# Shaping a minibinder for a phage head-tail adaptor

How can a small helical protein grip a surface where positive charges, aromatic rings and exposed backbone lie side by side? Covering nonpolar patches usually helps, but polar groups that lose their water need new partners. This is the problem posed by a site on the phage head-tail adaptor (modular protein) from Hyphomicrobiales.

Target sequence, possibly one domain of the protein: MCKCGADFASSANTRIAVQSFVATDDDAGGREETWQDAFSAWAVVEPMAGREIYVNAQLQSRVDARITIRYRADLSDTTQAAKNRVKVGTRTYNITAVRNLSGDMKTEGTEFQQLFCVEGEPS

Starting minibinder, 64 residues long: DNEIEDKVFDMFKDLIMSYKEKGSPKVPMFDKDGNPIKLSIKEARKYLDRNLDVLVELYLKLQQ

Predicted structure:
Amino acid sequence: MCKCGADFASSANTRIAVQSFVATDDDAGGREETWQDAFSAWAVVEPMAGREIYVNAQLQSRVDARITIRYRADLSDTTQAAKNRVKVGTRTYNITAVRNLSGDMKTEGTEFQQLFCVEGEPS
Amino acid sequence: DNEIEDKVFDMFKDLIMSYKEKGSPKVPMFDKDGNPIKLSIKEARKYLDRNLDVLVELYLKLQQ
Repeated sequence: MCKCGADFASSANTRIAVQSFVATDDDAGGREETWQDAFSAWAVVEPMAGREIYVNAQLQSRVDARITIRYRADLSDTTQAAKNRVKVGTRTYNITAVRNLSGDMKTEGTEFQQLFCVEGEPS
Repeated sequence: DNEIEDKVFDMFKDLIMSYKEKGSPKVPMFDKDGNPIKLSIKEARKYLDRNLDVLVELYLKLQQ
């Protein structure tokens, strides 16, 4: 049996919180910009030590963590996913790219997502 | 299309972790007929990965 995705519940032992960026007014100088809780999930968090990684035919020049969760349609597009950040304990990660995967964790699909993240400071 | 699956996965993963934190050696789970079965933490995680469709069906029946 292929071990693709079969170990996710055993491996996804980190609770993450995903926050979405919300702007409540169109006045650029006075925009109310807040991070609101969107959801939480169990995830696999893999440190990547700031390495360069090729994602979706585009080089990500710095990746501090790869965070794997079950697929969510609202995070399936890199542009939309980048409007979110991930809280892991006291650490904050900004999403720069997403890869949507099948259950084998190798081919494109809608079973899992890898979020490629850069660690940042909370604003 | 995966929102229900994600919710059910999260619910049962939470359940498993809750029992692990309490130090309980067994976690209540359910077979395809809805009968309770008791599994170890390791067995329950494997069951969740392999039988999510079963648990989704049971969840949907309870929403009726």

All structures and binding effects here are computed, and none is measured.

The binder's first helix faces target R15, W42, R70 and R72, and both its first and second helices meet a short target helix running from G5 to S10. Each variant is built on and compared with the incumbent, the best design so far. A substitution carries forward only when its variant becomes the incumbent.

## The target's short helix and its surroundings

Binder L52, in the second helix, only grazes target R70. What does L52F do? It is predicted to be tolerated, with no clear gain, so the incumbent stays. The ring rests against R70, while the salt bridge from binder D14 to target R15 disappears. The two changes may offset each other.

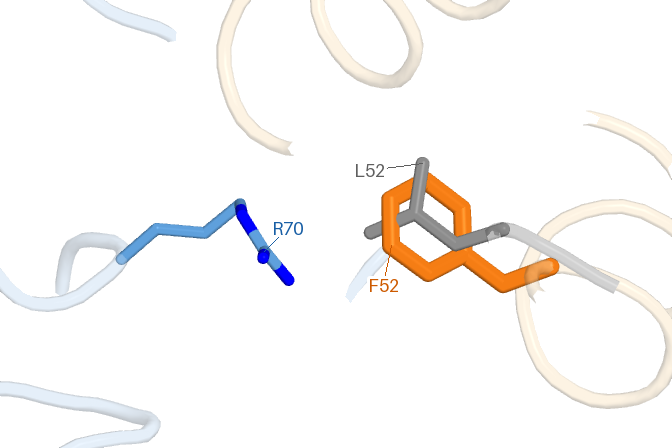
L52F beside target R70, with the old side chain gray, the new one orange and the target's residues blue. The close-ups each come from a single predicted structure, whose polar contacts are dashed; the text counts only contacts that most of the models share.

Binder D49, a turn away, lies against target A6 through A9 and hydrogen-bonds to the backbone of F8 and A9. How does D49M fare? The substitution is predicted to be severely damaging, and no reliable binding arrangement emerges. A carboxylate is a good acceptor for backbone amides near the start of a helix, a role methionine probably cannot fill.

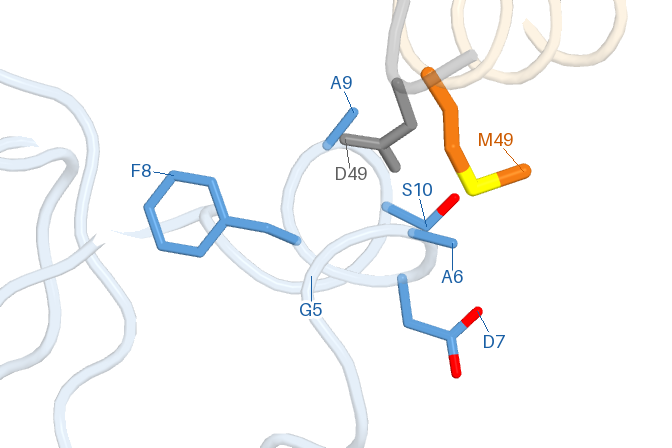
D49M beside target G5 through S10.

In the first helix, binder F9 nestles against target F8, A9 and R70. What follows when F9Y adds a hydroxyl? This is predicted to be highly damaging, leaving the binder's placement uncertain. The site may offer the hydroxyl neither room nor a hydrogen-bond partner.

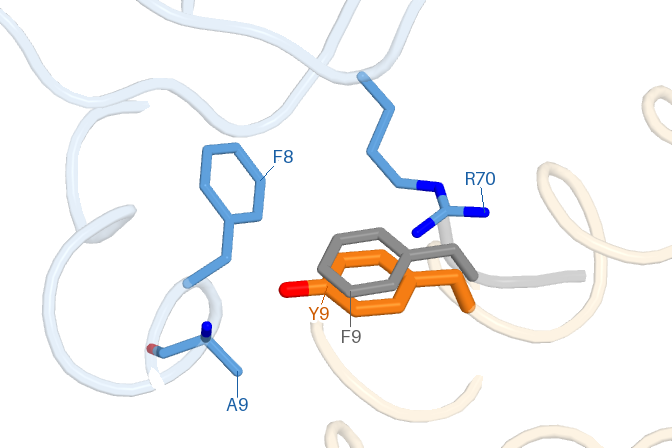
F9Y among target F8, A9 and R70.

Binder R50, in the second helix, makes no consistent contact with the target. Does R50F matter? It is predicted to be damaging, and the complex has no dependable model. The contacts do not explain why.

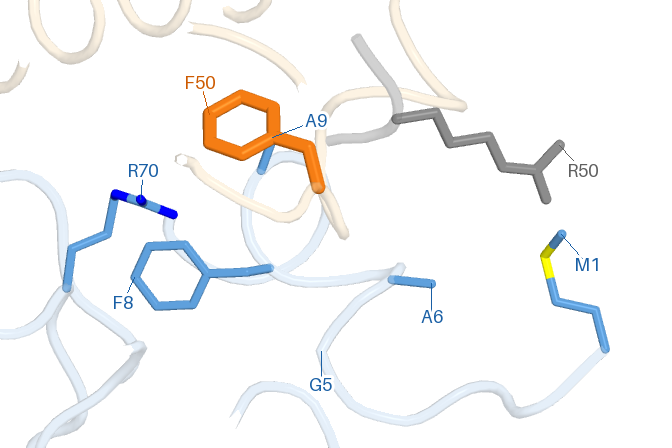
R50F, overlaid on the earlier design's pose, with target residues including A6, F8, A9 and R70.

From the first helix, binder K13 hydrogen-bonds to target N13 and the backbone of A9 and A12, and leans on W42. What does K13Y bring? Tyrosine is predicted to be damaging here, with no trustworthy pose. Its rigid ring probably cannot reach the backbone groups as a flexible side chain can.

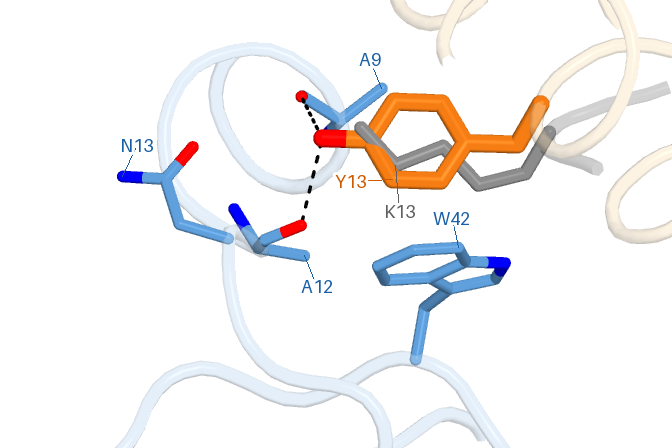
K13Y near target A9, A12, N13 and W42.

## The binder's N-terminal end and the target's arginines

Binder N2 opens the first helix and hydrogen-bonds to the backbone of T110, in a target loop. What happens when N2S shortens it? The change is predicted to be neutral, and the incumbent stands. Serine gives up that bond and touches target Y71, which suggests that this edge accepts alternative contacts.

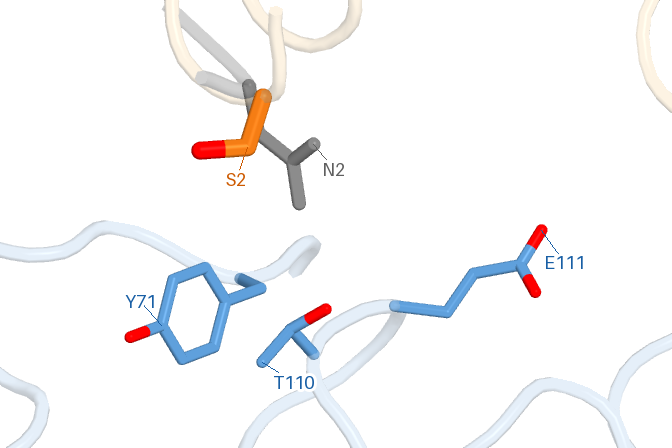
N2S with target Y71, T110 and E111.

Binder D1 precedes the helix and has no steady partner on the target. What is the effect of D1S? It is predicted to be advantageous, and this variant becomes the incumbent. Serine merely brushes target Y71, and binder D14 loses its salt bridge to target R15, so the contacts offer no clear reason for the gain.

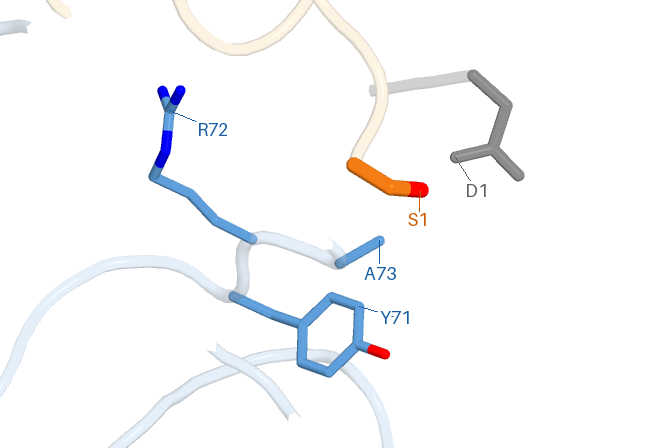
D1S near target Y71, R72 and A73, with the old binder overlaid on the new pose.

Farther along the first helix, binder D10 forms a salt bridge with R15, on a target strand. How does the site respond to D10W? The substitution is predicted to be very damaging, and the binder finds no convincing position. Losing the charge pair is a likely cause, perhaps compounded by tryptophan's bulk.

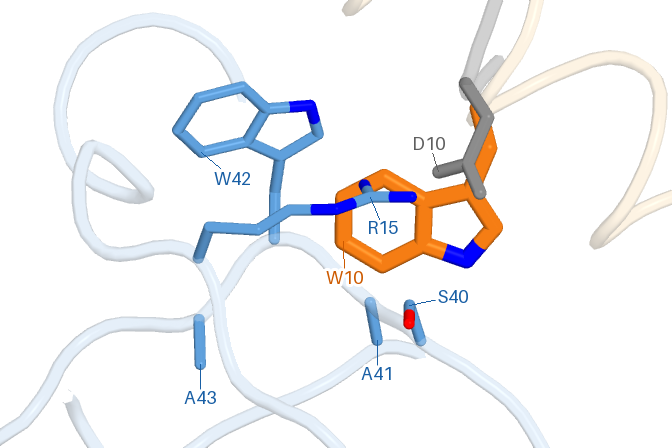
D10W beside target R15 and S40 through A43.

Binder D6, in the same helix, pairs with target R72 in the starting model but with R70 in the incumbent. Does the extra methylene of D6E make a difference? The longer acid is predicted to be advantageous, and it joins D1S in the incumbent. E6 lies along both arginines and forms a salt bridge with R72, while binder N2 gains contact with target Y71 and a bond to the T110 backbone. The added reach plausibly lets one side chain combine packing with charge pairing.

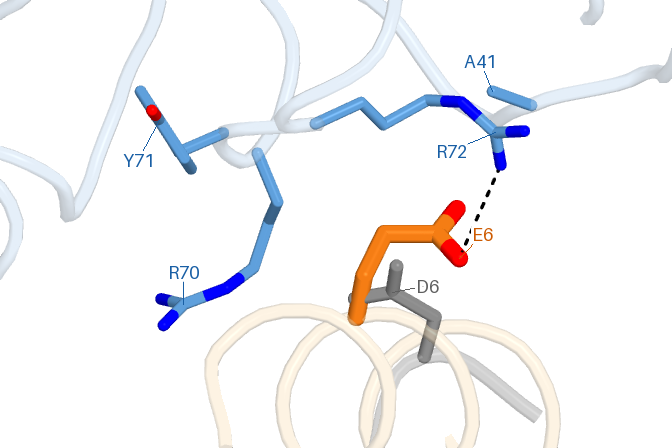
D6E with target A41, R70, Y71 and R72.

With binder N2 now touching target Y71 and bonding to the T110 backbone, what does N2Q do? Glutamine is predicted to be tolerated without clear benefit, so N2 remains. Q2 contacts both target residues and hydrogen-bonds to T110, apparently doing much the same job as the shorter amide.

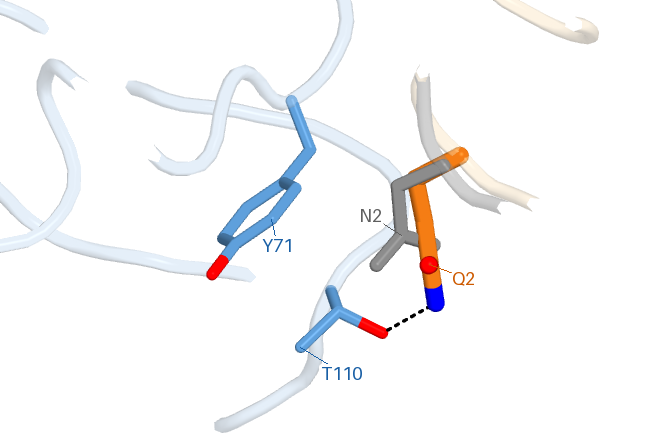
N2Q beside target Y71 and T110.

## Around target W42 and A9

Binder D14, in the first helix, can hydrogen-bond to target W42, and its salt bridge with R15 comes and goes between models. What comes of D14W? It is predicted to be strongly damaging, with no well-defined complex. Either the lost polar contacts or the large new ring could be responsible, and this variant cannot separate the two.

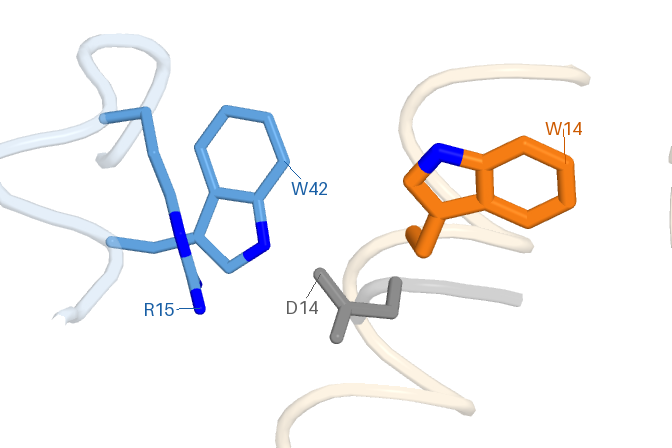
D14W with target R15 and W42.

Binder D49 still sits against target A6 through A9, bonding to the backbone of F8 and A9. What if D49A trims it to a methyl group? The result is predicted to be severely damaging. Alanine only skims target A6 and A9. Binder K13 also loses its bond to target A12, and binder R45 loses contact with target A9 and S10. Since both a long and a short nonpolar replacement fare badly, the carboxylate's hydrogen bonds probably anchor this region.

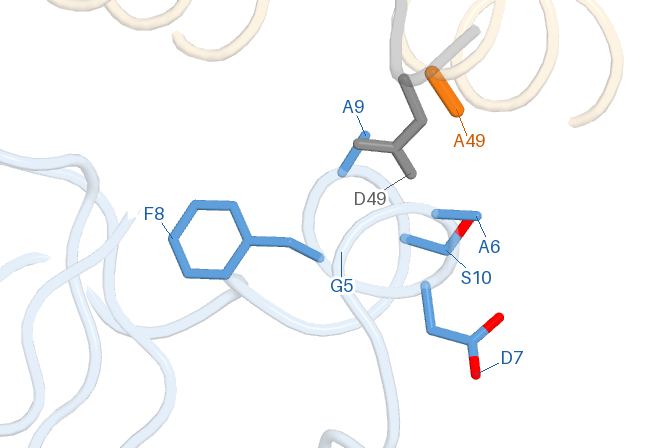
D49A beside target G5 through S10.

Binder D10 remains paired with target R15. How does the small, polar side chain introduced by D10T compare? It is predicted to be damaging. Threonine touches target W42 but forms no salt bridge. Elsewhere, binder L52 meets target R70, binder E3 approaches the like charge of target D74, and binder K13 loses its bond to target A12. Together with D10W, this suggests that the negative charge matters at position 10.

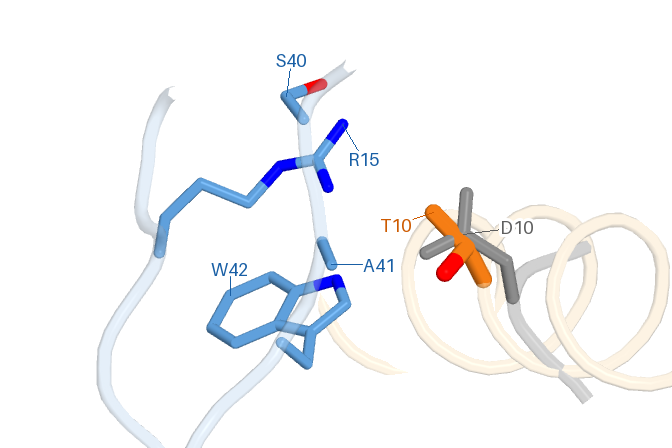
D10T near target R15, S40, A41 and W42.

Binder K13 bonds to target N13 and the A9 and A12 backbone while resting on W42. What happens when K13Q exchanges its charge for an amide? This is predicted to be advantageous, and the variant takes over as incumbent. Q13 keeps both backbone bonds and fits against A9 and W42. It drops the bond to target N13, but binder R45 now bonds to that residue and to the target's S10 backbone. A slim, neutral donor may be easier to bury than lysine and easier to fit than tyrosine.

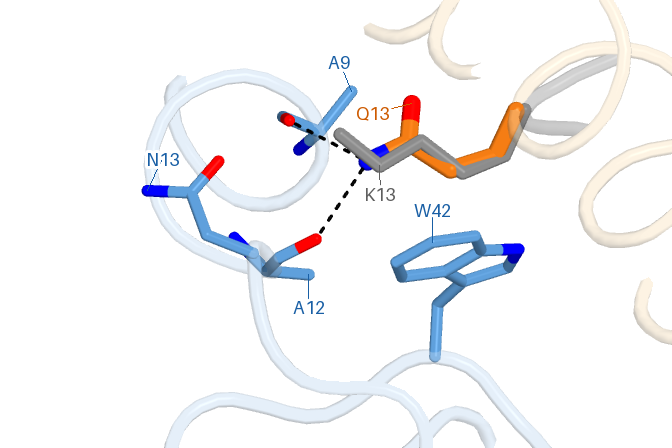
K13Q among target A9, A12, N13 and W42.

## The flanks at target R72 and S10

Binder E6 lies against target R70 and pairs with R72. What does E6M, similar in length but uncharged, do? Methionine is predicted to be highly damaging. It contacts target F39, I69 and R72, while binder R45 gains a bond to the target's A9 backbone and binder L52 meets R70. However, the R72 salt bridge is gone, as is the one from binder E5 to target R70. The new contacts seem unable to make up for the lost charge pairs.

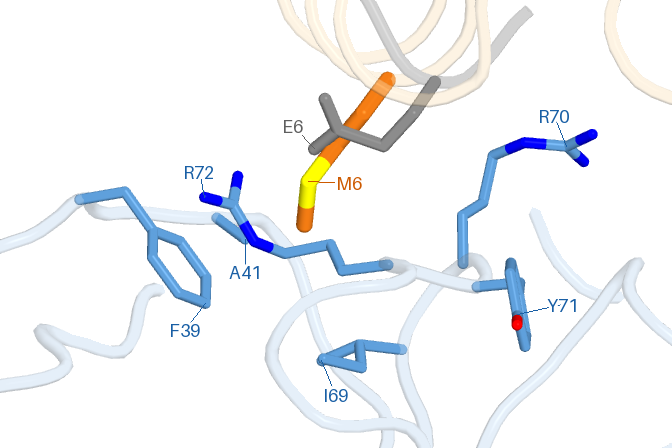
E6M with target F39, A41 and I69 through R72.

Binder R45, in the second helix, covers target A9 and S10 and bonds to N13 and the S10 backbone. What is the effect of R45S? It is predicted to be tolerated, about level with the incumbent, which keeps its place. Serine retains the A9 and S10 contacts without the hydrogen bonds, and binder M17 gains contact with target N13. Arginine's bonds may add little, or the new contact may compensate.

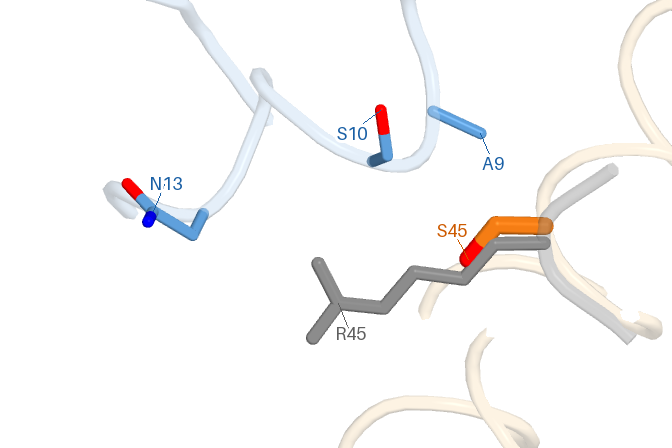
R45S beside target A9, S10 and N13.

## The whole interface

The best design carries D1S, D6E and K13Q. It is predicted to be far better than the start, and its interface is modelled with confidence.

Final sequence: SNEIEEKVFDMFQDLIMSYKEKGSPKVPMFDKDGNPIKLSIKEARKYLDRNLDVLVELYLKLQQ

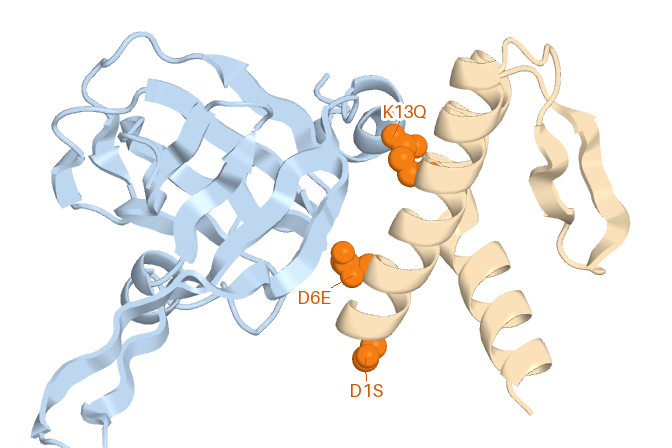
The final complex, with the target pale blue, the binder pale orange and the side chains that differ from the start as orange spheres.

What does this target want from a binder? At its short helix, the predictions favor binder D49 bonding to the backbone, F9 providing a ring without a hydroxyl, and a flexible neutral donor, Q13, reaching the backbone of target A9 and A12. Opposite the target's arginines they favor acids: glutamate at binder position 6 for R72 and aspartate at position 10 for R15. Binder E5, M17 and L48 meet target R70, W42 and A9 respectively, though no variant tests them.

Binder positions 2, 45 and 52 accept the alternatives tried. Serine is favored over aspartate at position 1, and arginine over phenylalanine at 50, for reasons the contacts leave open. D14 is preferred to tryptophan even though it has no steady contact in the final model. Above all, the predictions favor avoiding nonpolar replacements for the acids at binder positions 6 and 49, and keeping bulky rings out of positions 10, 13 and 14.